Substitutions in an antibody Fv against a Sutterella LuxR-related regulator

The starting design is an antibody Fv, with a heavy chain (HC) and a light chain (LC), modelled against a LuxR C-terminal-related transcriptional regulator from Sutterella, possibly a single domain of it.

Target sequence: MALKKSPAYGVVTQVDAPQEPLSEREEQVARLVLSGLTNRDIAERLGLSKRTVEFFRANAMRKLGAHNAKELRHRFKLRYP

Starting design: VH: QVQLKQSDAELVKPGASVKISCKASGYTFTTNHFHWVKQKPEQGLDWIGYIHLYTGDTKYNEKFKDKVTLTADKSSSTASMHLNSLTSEDSAVYFCKRNDIDEDYWGQGTTLTVSS VL: DILMTQSHKFMSTSVGDRVSITCKASQDVVMYVAWYQQKPGRSPKVLIYSASRRATGVPDRFTGSGSGTDFTLTISNVQSEDLTDYFCQQEDTDGTTFGVGTKLELK

Predicted starting complex, target first:
């Protein structure tokens, strides 16, 4: 996200970029990751391939701008309580 | 227990609009999408679309995109479906549903009757 | 749109029998197919998801199978409460479609 600037004082205010919403599967997978399940566990439970789970997990990380598990937890909880 | 409670049956005239609501209670789901489904008597089920309770994100079946508007109120955990320009073809039972890991939850259905 | 075809609108069976209800997708849906049961005046209830996974609380006599385009719901040892409507459903990124249903009735 970028900050918005005020011309009068040079203060940067964050520009709200359009956020791509998580798909239903991406939200589901993200929540299960944060519950402590491995990609294999998630795949088995949802009836998906491990590769498909990795795809949804990677997309959720990208859409939330998260680069690690701690960032994922923080950013996910802000939008998906 | 998880419940999806829908608003009462509606009897309306052609050309009118109607709002059908669906309130969730009881359990925290793994996703927050409210799906809507139409069922005409002795016919199958038609998926209408969904709305996300918190983000307001929507997806519509192309068949319904000009008929239906979906809204959500996160403070009351309620999704609503607005149907416009009603005709007899809109007479049906309308369900809301939510998915979870290895089961789903359906509202009790709301019967809409469009009659002259 | 993906068309889900249930070839039999009605099927007759007896309590204790084994019956198979079929559904054919117009395109390859891999295994993203669910089966629903609906009793008169009631909301649908998911029995099977991801082609073969039983939903919570669903008896072992309900079995799902298939992949690609051809899917089957099998009910072994049919009980009287099983004599009702069954729908297949597919879900993909572009939407969701249901079959028209199969009514299972007493022979």
């Amino acid at each position: 996200m970028a900050l918005k600037k005020s011309p009068a004082y040079g203060v940067v205010t964050q520009v709200d970029a359009p956020q791509e919403p998580l798909s239903e599967r991406e939200e589901q997978v993200a929540r299960l990751v944060l519950s402590g399940l491995t990609n294999r566990d998630i795949a088995e439970r949802l009836g998906l391939s491990k590769r498909t789970v990795e795809f949804f997990r990677a997309n959720a990380m990208r859409k939330l701008g998260a680069h690690n598990a701690k960032e994922l937890r923080h950013r996910f909880k802000l939008r998906y309580p | 227990q998880v419940q999806l409670k829908q608003s009462d049956a509606e009897l309306v005239k052609p050309g009118a609009s109607v709002k059908i609501s669906c309130k969730a209670s009881g359990y925290t789901f793994t996703t927050n999408h409210f799906h809507w489904v139409k069922q005409k008597p002795e016919q199958g089920l038609d998926w209408i679309g969904y709305i996300h309770l918190y983000t307001g994100d929507t997806k519509y079946n192309e068949k319904f995109k000009d008929k239906v508007t979906l809204t959500a109120d996160k403070s009351s955990s309620t999704a609503s479906m607005h149907l416009n320009s009603l005709t007899s073809e809109d007479s049906a039972v309308y369900f809301c549903k939510r998915n979870d890991i290895d089961e789903d939850y359906w509202g009790q259905g709301t019967t809409l009757t469009v009659s002259s | 749109d993906i068309l889900m075809t249930q070839s039999h609108k009605f099927m007759s069976t007896s309590v204790g029998d084994r019956v198979s209800i079929t559904c054919k997708a117009s395109q390859d849906v891999v295994m993203y197919v669910a089966w629903y049961q609906q009793k008169p005046g009631r909301s649908p209830k998911v029995l099977i998801y991801s082609a073969s996974r039983r939903a919570t609380g669903v008896p072992d006599r309900f079995t799902g199978s298939g992949s690609g385009t051809d899917f089957t719901l099998t009910i072994s040892n049919v009980q009287s409460e099983d004599l009702t409507d069954y729908f297949c459903q597919q879900e993909d990124t572009d939407g969701t479609t249901f079959g028209v249903g199969t009514k299972l009735e007493l022979k």

Numbering is sequential along each chain, and residues without HC or LC belong to the target. Nothing here comes from a measurement: every structure and outcome is a prediction.

HC Thr31, HC His35 and HC Asn99 hydrogen-bond to Glu24, which lies in a helix, and HC His33 rests against it. HC His52 hydrogen-bonds to Glu27, while HC Ile101 lies against Leu32, Arg45 and Leu46. The LC bonds to the backbone from Glu44 to Leu46 and covers Leu48, but it also places LC Glu91 near the like charge of Glu24. Each variant is made from, and compared with, the best design so far, called the working design.

1. With HC Thr31→Leu, HC Ile101→Phe and LC Arg53→Trp, predicted affinity falls. The variant cannot be placed reliably, so its contacts are unknown. Leucine lacks the hydroxyl that HC Thr31 offers Glu24, and the aromatic rings may fit poorly near Leu46 and Glu44, but the three effects cannot be separated.

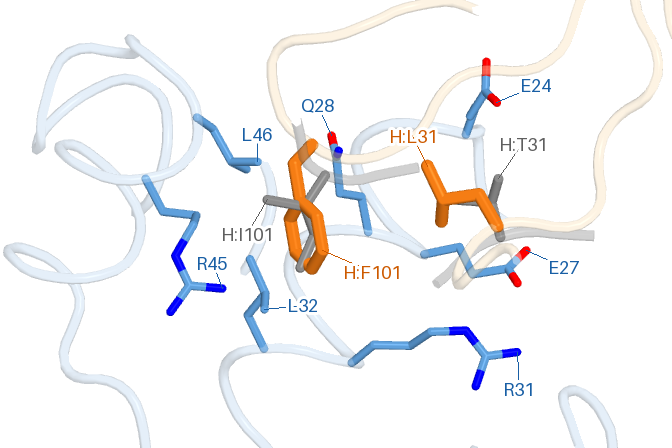
HC Ile101→Phe and HC Thr31→Leu, with old side chains in gray, new ones in orange, and target residues including Glu24, Leu32 and Leu46 in blue. Each close-up shows one of several predicted models, with close polar atoms joined by dashes; the discussion ignores those that don't recur across predictions.

2. HC His33→Tyr, HC Tyr54→Ser and HC Asn99→Thr make the Fv far less likely to bind, by the model. No dependable binding geometry emerges. Two substitutions alter neighbours of Glu24, and the other removes the ring lying against Pro81, so either area could be responsible.

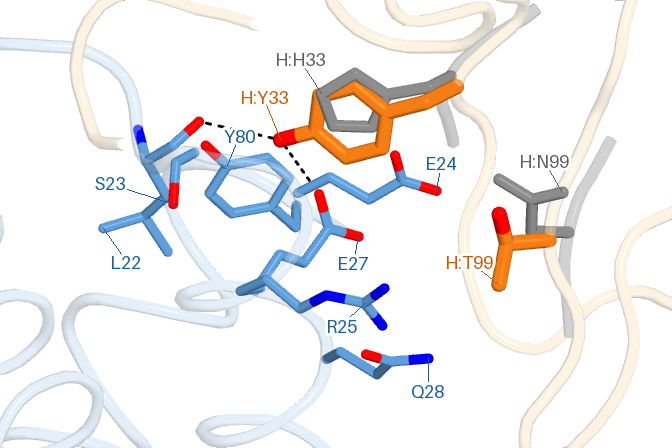
HC His33→Tyr and HC Asn99→Thr near Ser23, Glu24 and Glu27.

3. HC His35→Leu alone makes predicted affinity fall sharply. The histidine, in CDR-H1, hydrogen-bonds to Glu24, which a leucine side chain cannot do. The variant has no trustworthy placement, but a plausible reading is that a carboxylate drawn out of water into an interface needs this polar partner.

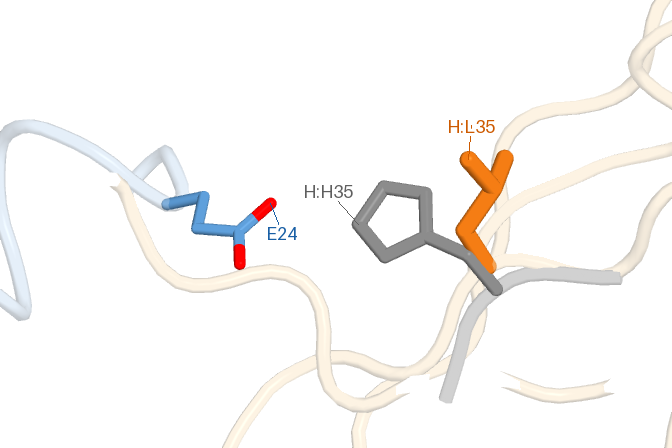
HC His35→Leu beside Glu24, with the variant laid onto the working design's pose.

4. LC Tyr32→Phe raises predicted affinity and is carried forward. The tyrosine in CDR-L1 meets Leu48, whereas phenylalanine also reaches Arg25 and Phe56, suggesting that the ring settles better into this largely nonpolar patch without its hydroxyl. LC Glu91 trades its unfavourable approach to Glu24 for a salt bridge with Arg25. HC Asp102 also pairs with Arg45, and LC Tyr49 gains contact with Leu46.

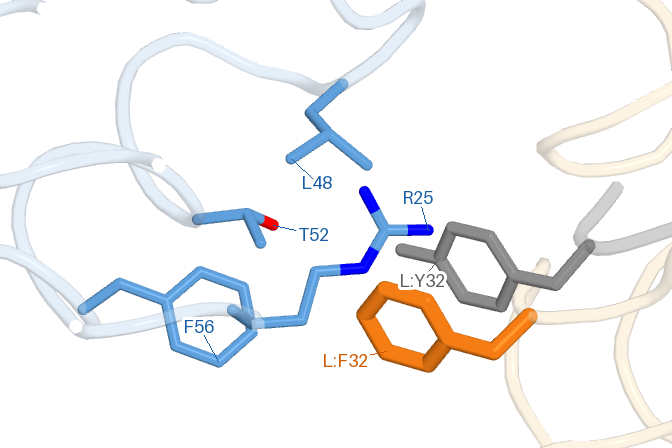
LC Tyr32→Phe among Arg25, Leu48, Thr52 and Phe56.

5. Combining HC Asn99→Glu, HC Ile101→Leu and LC Ser50→Ala gives a variant much less likely to bind, by the model. Its position on the target is unresolved. Glutamate would put a negative charge where asparagine bonds to Glu24, and alanine lacks a hydroxyl for the Leu46 backbone. Both are plausible costs, and reshaping the side chain against Leu32 and Arg45 may add another.

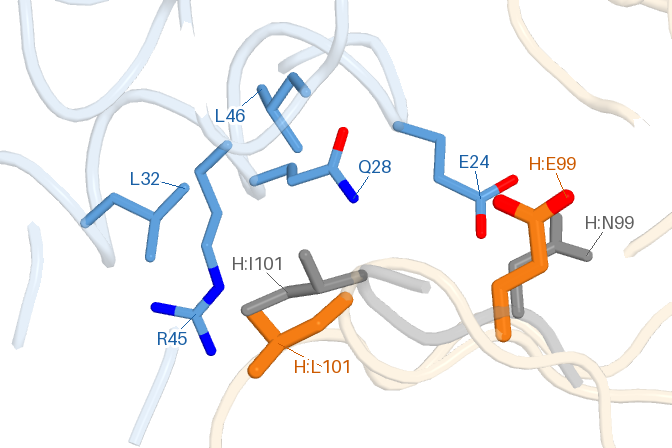
HC Ile101→Leu and HC Asn99→Glu near Glu24, Leu32 and Arg45, with the variant laid onto the working design's pose.

6. Predicted affinity rises with HC His33→Phe, HC Asp102→Thr and LC Val30→Asp, and all three enter the working design. Phenylalanine extends the histidine's contact with Glu24 to Ser23 and Glu27. Threonine gives up the Arg45 salt bridge, and HC Thr55 loses contact with Arg79, but LC Arg53 gains a salt bridge with Glu44. LC position 30 has no lasting contact either way. Broader packing and the new charge pair may outweigh the losses, though no substitution can be credited individually.

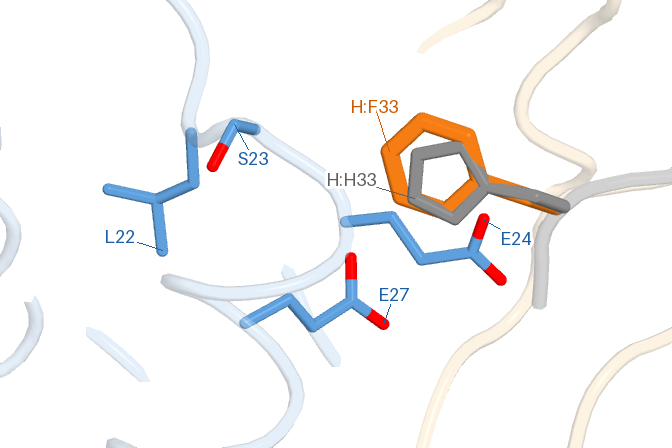
HC His33→Phe beside Ser23, Glu24 and Glu27, with the previous binder laid onto the new pose.

7. LC Asp28→Ile, LC Phe32→Ser and LC Ser50→Trp bring a large fall in predicted affinity. Serine loses the phenylalanine's contacts with Arg25, Leu48 and Phe56, and tryptophan takes over that patch. However, the hydrogen bonds to the Leu46 and Arg45 backbones disappear, as does the Glu44 salt bridge. LC position 28 stays disengaged. Covering the patch from CDR-L2 apparently does not repay the lost polar contacts.

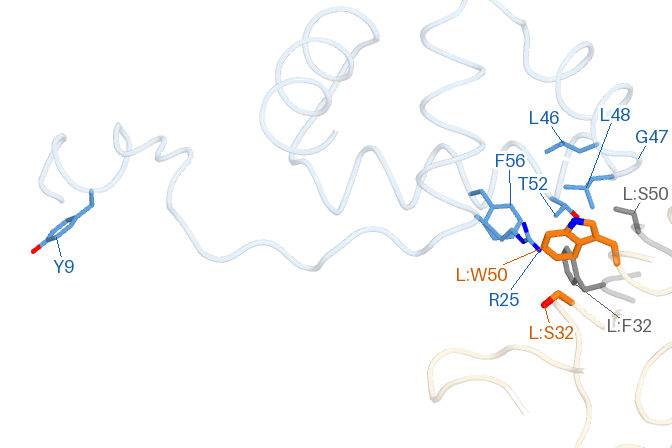
LC Ser50→Trp and LC Phe32→Ser around Arg25, Leu46, Leu48 and Phe56.

8. HC Thr30→Ile leaves predicted affinity about level and is not adopted. The backbone hydrogen bond to Arg31 persists, and isoleucine adds contact with Gln28, Arg31 and Leu32. The contacts do not explain why this extra packing earns nothing.

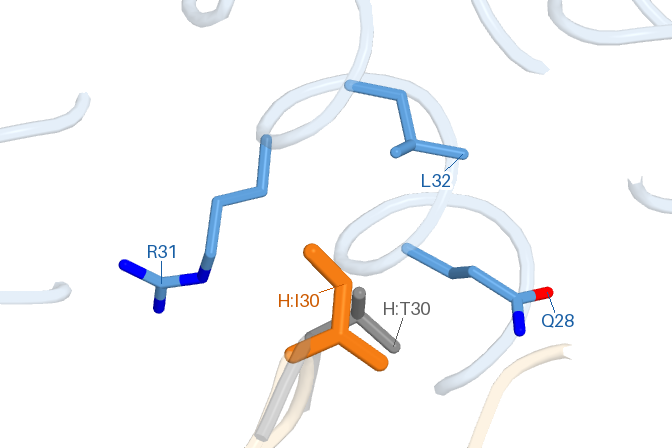
HC Thr30→Ile beside Gln28, Arg31 and Leu32.

9. The variant with HC Thr31→Ser, LC Arg53→Lys and LC Thr93→Asn is less likely to bind, by the model. Serine keeps the hydrogen bond to Glu24 but no longer lies against Glu27 and Gln28. Lysine preserves the polar bonds to Glu44 with less packing, and asparagine only grazes Ser23. The missing methyl group of HC Thr31 is a reasonable suspect, though it is not isolated.

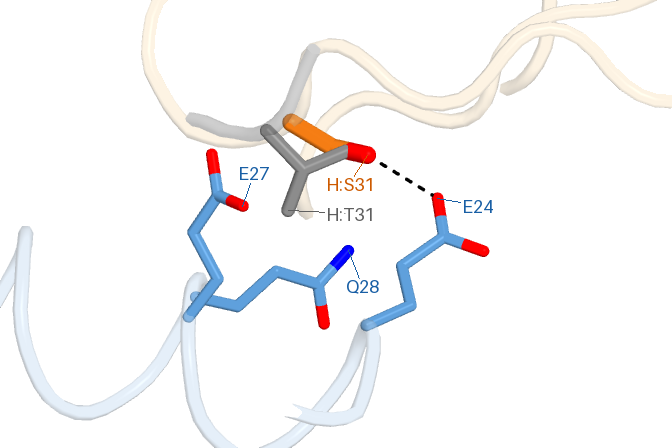
HC Thr31→Ser beside Glu24, Glu27 and Gln28.

10. Under HC Thr30→Ile, HC Thr31→Ser and LC Asp30→Gly, predicted affinity falls. Isoleucine, neutral in variant 8, retains the backbone bond to Arg31, while serine again loses Glu27 and Gln28. This strengthens the case for HC Thr31, although glycine could loosen CDR-L1 without touching the target.

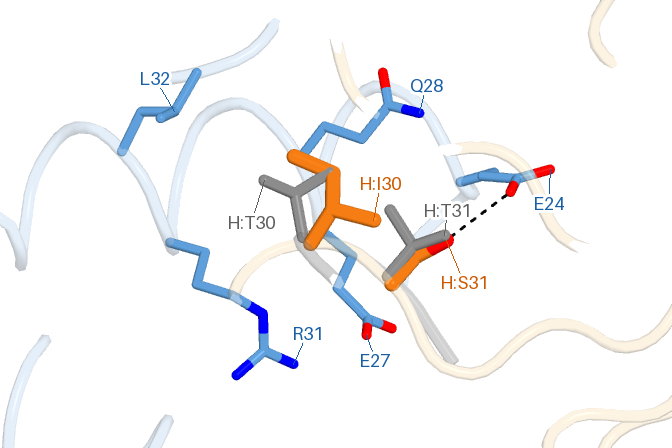
HC Thr31→Ser and HC Thr30→Ile along Glu24, Glu27, Gln28 and Arg31.

11. HC Thr30→Ile, LC Met31→Glu and LC Phe32→Leu make the Fv more likely to bind, by the model, and this becomes the working design. Where methionine only brushes Gly47, glutamate lies along Leu48 and hydrogen-bonds to Thr52 and the Ser49 backbone. A carboxylate suits such hydroxyl and backbone amide donors. Leucine keeps Leu48 and Phe56 but releases Arg25, against which LC Glu91 now rests. HC Ile30 meets Arg31 and Leu32, HC Ile101 gains Leu46, and LC Tyr49 loses its hold on Arg45 and Leu46. Given variant 8, the gain probably comes from one or both LC substitutions.

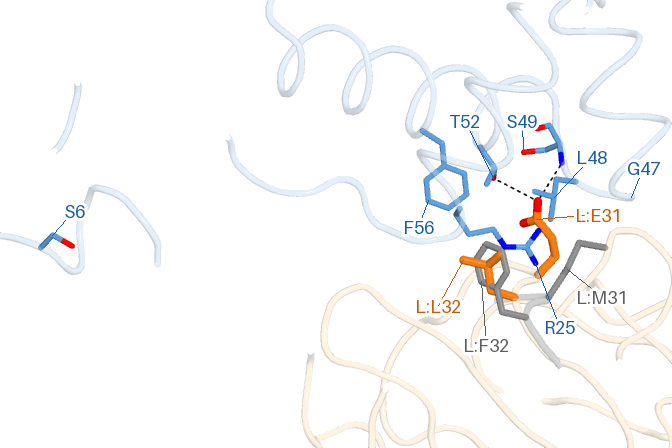
LC Phe32→Leu and LC Met31→Glu among Leu48, Ser49, Thr52 and Phe56.

12. LC Arg53→Glu lowers predicted affinity. Contact with Gly47 survives, but the salt bridge to Glu44 and the hydrogen bond to its backbone both go. This single substitution suggests that the site favours a positively charged hydrogen-bond donor over another acid.

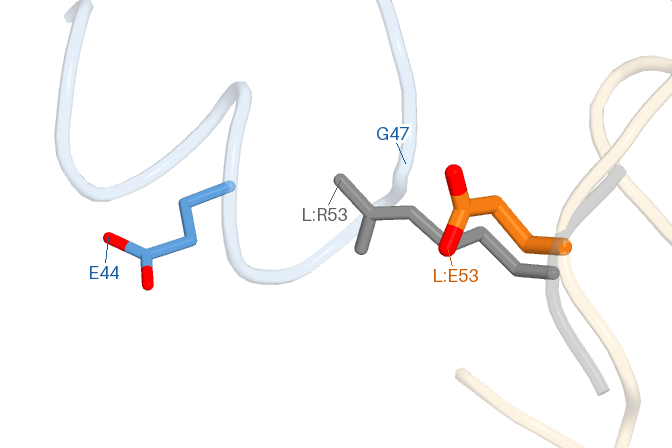
LC Arg53→Glu beside Glu44 and Gly47.

13. With HC Asp100→Asn, LC Tyr49→Met and LC Ser50→Leu, binding is far less likely, by the model. No reliable complex is available to inspect. In the working design, HC Asp100 has no stable contact and LC Tyr49 only skims the target, whereas LC Ser50 bonds to the Leu46 backbone and sits against Gly47. Replacing that serine is the likeliest cause, consistent with variants 5 and 7.

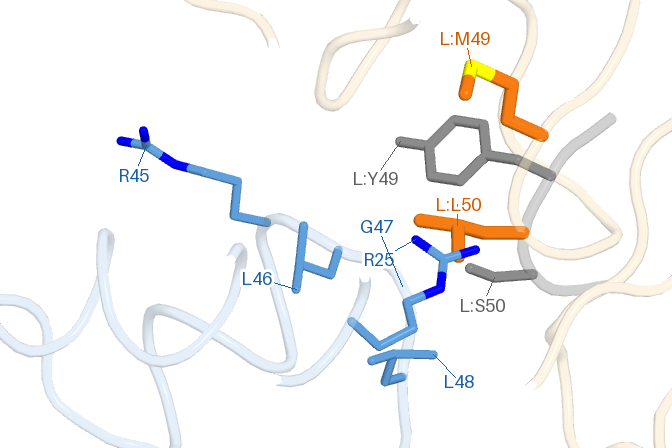
LC Ser50→Leu and LC Tyr49→Met near Arg45, Leu46, Gly47 and Leu48.

14. Predicted affinity falls with HC Thr31→Ser, HC Ile101→Leu and LC Glu91→Asn. Serine keeps only the Glu24 hydrogen bond, leucine exchanges Arg45 for Leu32, and asparagine replaces the Arg25 salt bridge with a backbone hydrogen bond. HC Asn32 and LC Arg53 also lose hydrogen bonds to Glu27 and Glu44, respectively, so the cost may be spread across the interface.

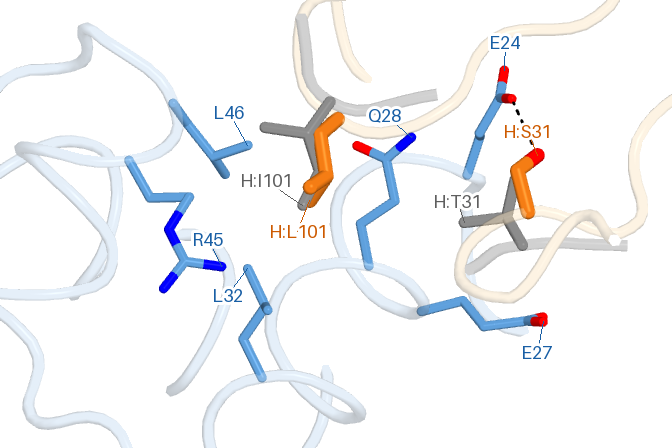
HC Ile101→Leu and HC Thr31→Ser near Glu24, Leu32, Arg45 and Leu46.

15. HC Ile30→Phe is about as likely to bind as the working design, by the model, and is not kept. The ring adds Gln28 to the contacts with Arg31 and Leu32, and the backbone bond remains. More side-chain surface here again seems to matter little.

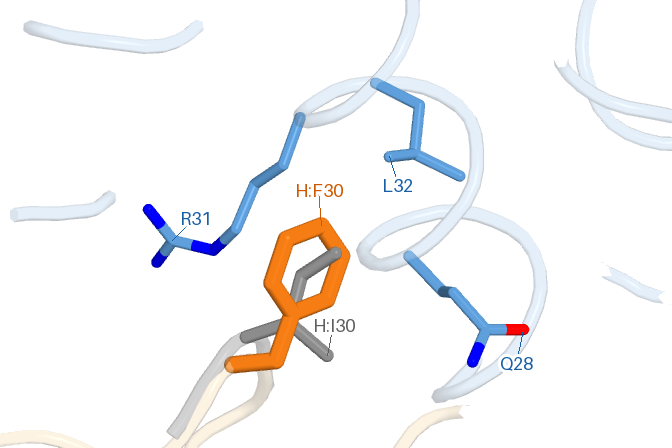
HC Ile30→Phe beside Gln28, Arg31 and Leu32.

16. Reverting with HC Ile30→Thr leaves predicted affinity essentially unchanged, so isoleucine stays. Threonine rests against Gln28 instead of Arg31 and Leu32, and HC Thr31 and HC Asn32 lose contacts with Glu27. Every residue tried here keeps the backbone bond to Arg31, which may explain the tolerance.

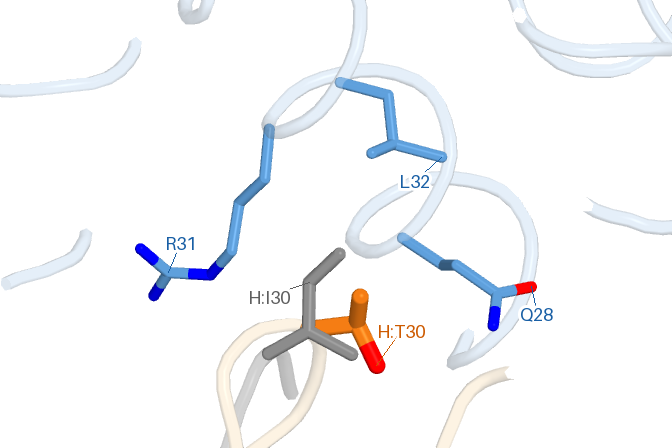
HC Ile30→Thr beside Gln28, Arg31 and Leu32.

The best design overall is variant 11, with a confidently modelled interface and a predicted affinity far above that of the starting design. It carries HC Thr30→Ile, HC His33→Phe, HC Asp102→Thr, LC Val30→Asp, LC Met31→Glu and LC Tyr32→Leu.

Final design: VH: QVQLKQSDAELVKPGASVKISCKASGYTFITNFFHWVKQKPEQGLDWIGYIHLYTGDTKYNEKFKDKVTLTADKSSSTASMHLNSLTSEDSAVYFCKRNDITEDYWGQGTTLTVSS VL: DILMTQSHKFMSTSVGDRVSITCKASQDVDELVAWYQQKPGRSPKVLIYSASRRATGVPDRFTGSGSGTDFTLTISNVQSEDLTDYFCQQEDTDGTTFGVGTKLELK

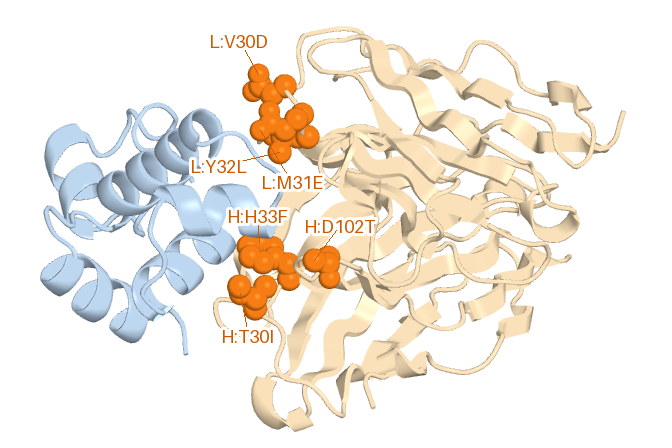
The final complex, with the target in pale blue, the binder in pale orange and side chains that differ from the start as orange spheres.

On the HC, the predictions favour polar partners around Glu24: HC His35, which has the clearest evidence, along with HC Asn99 and HC Thr31, whose methyl group appears to add useful packing. HC Phe33 covers the same helix, HC His52 bonds to Glu27, and HC Ile101 supplies a branched nonpolar contact with Arg45 and Leu46. HC position 30 accepts threonine, isoleucine or phenylalanine.

On the LC, they favour leucine or phenylalanine at position 32 against Leu48 and Phe56, an acceptor such as LC Glu31 toward Ser49 and Thr52, and the small, polar LC Ser50 at the Leu46 backbone. Charges are best matched, with LC Arg53 facing Glu44 and LC Glu91 facing Arg25. Several of these preferences rest on combined substitutions. The predictions argue against removing donors or adding acid near Glu24, putting bulk at LC position 50, and reversing the charge opposite Glu44.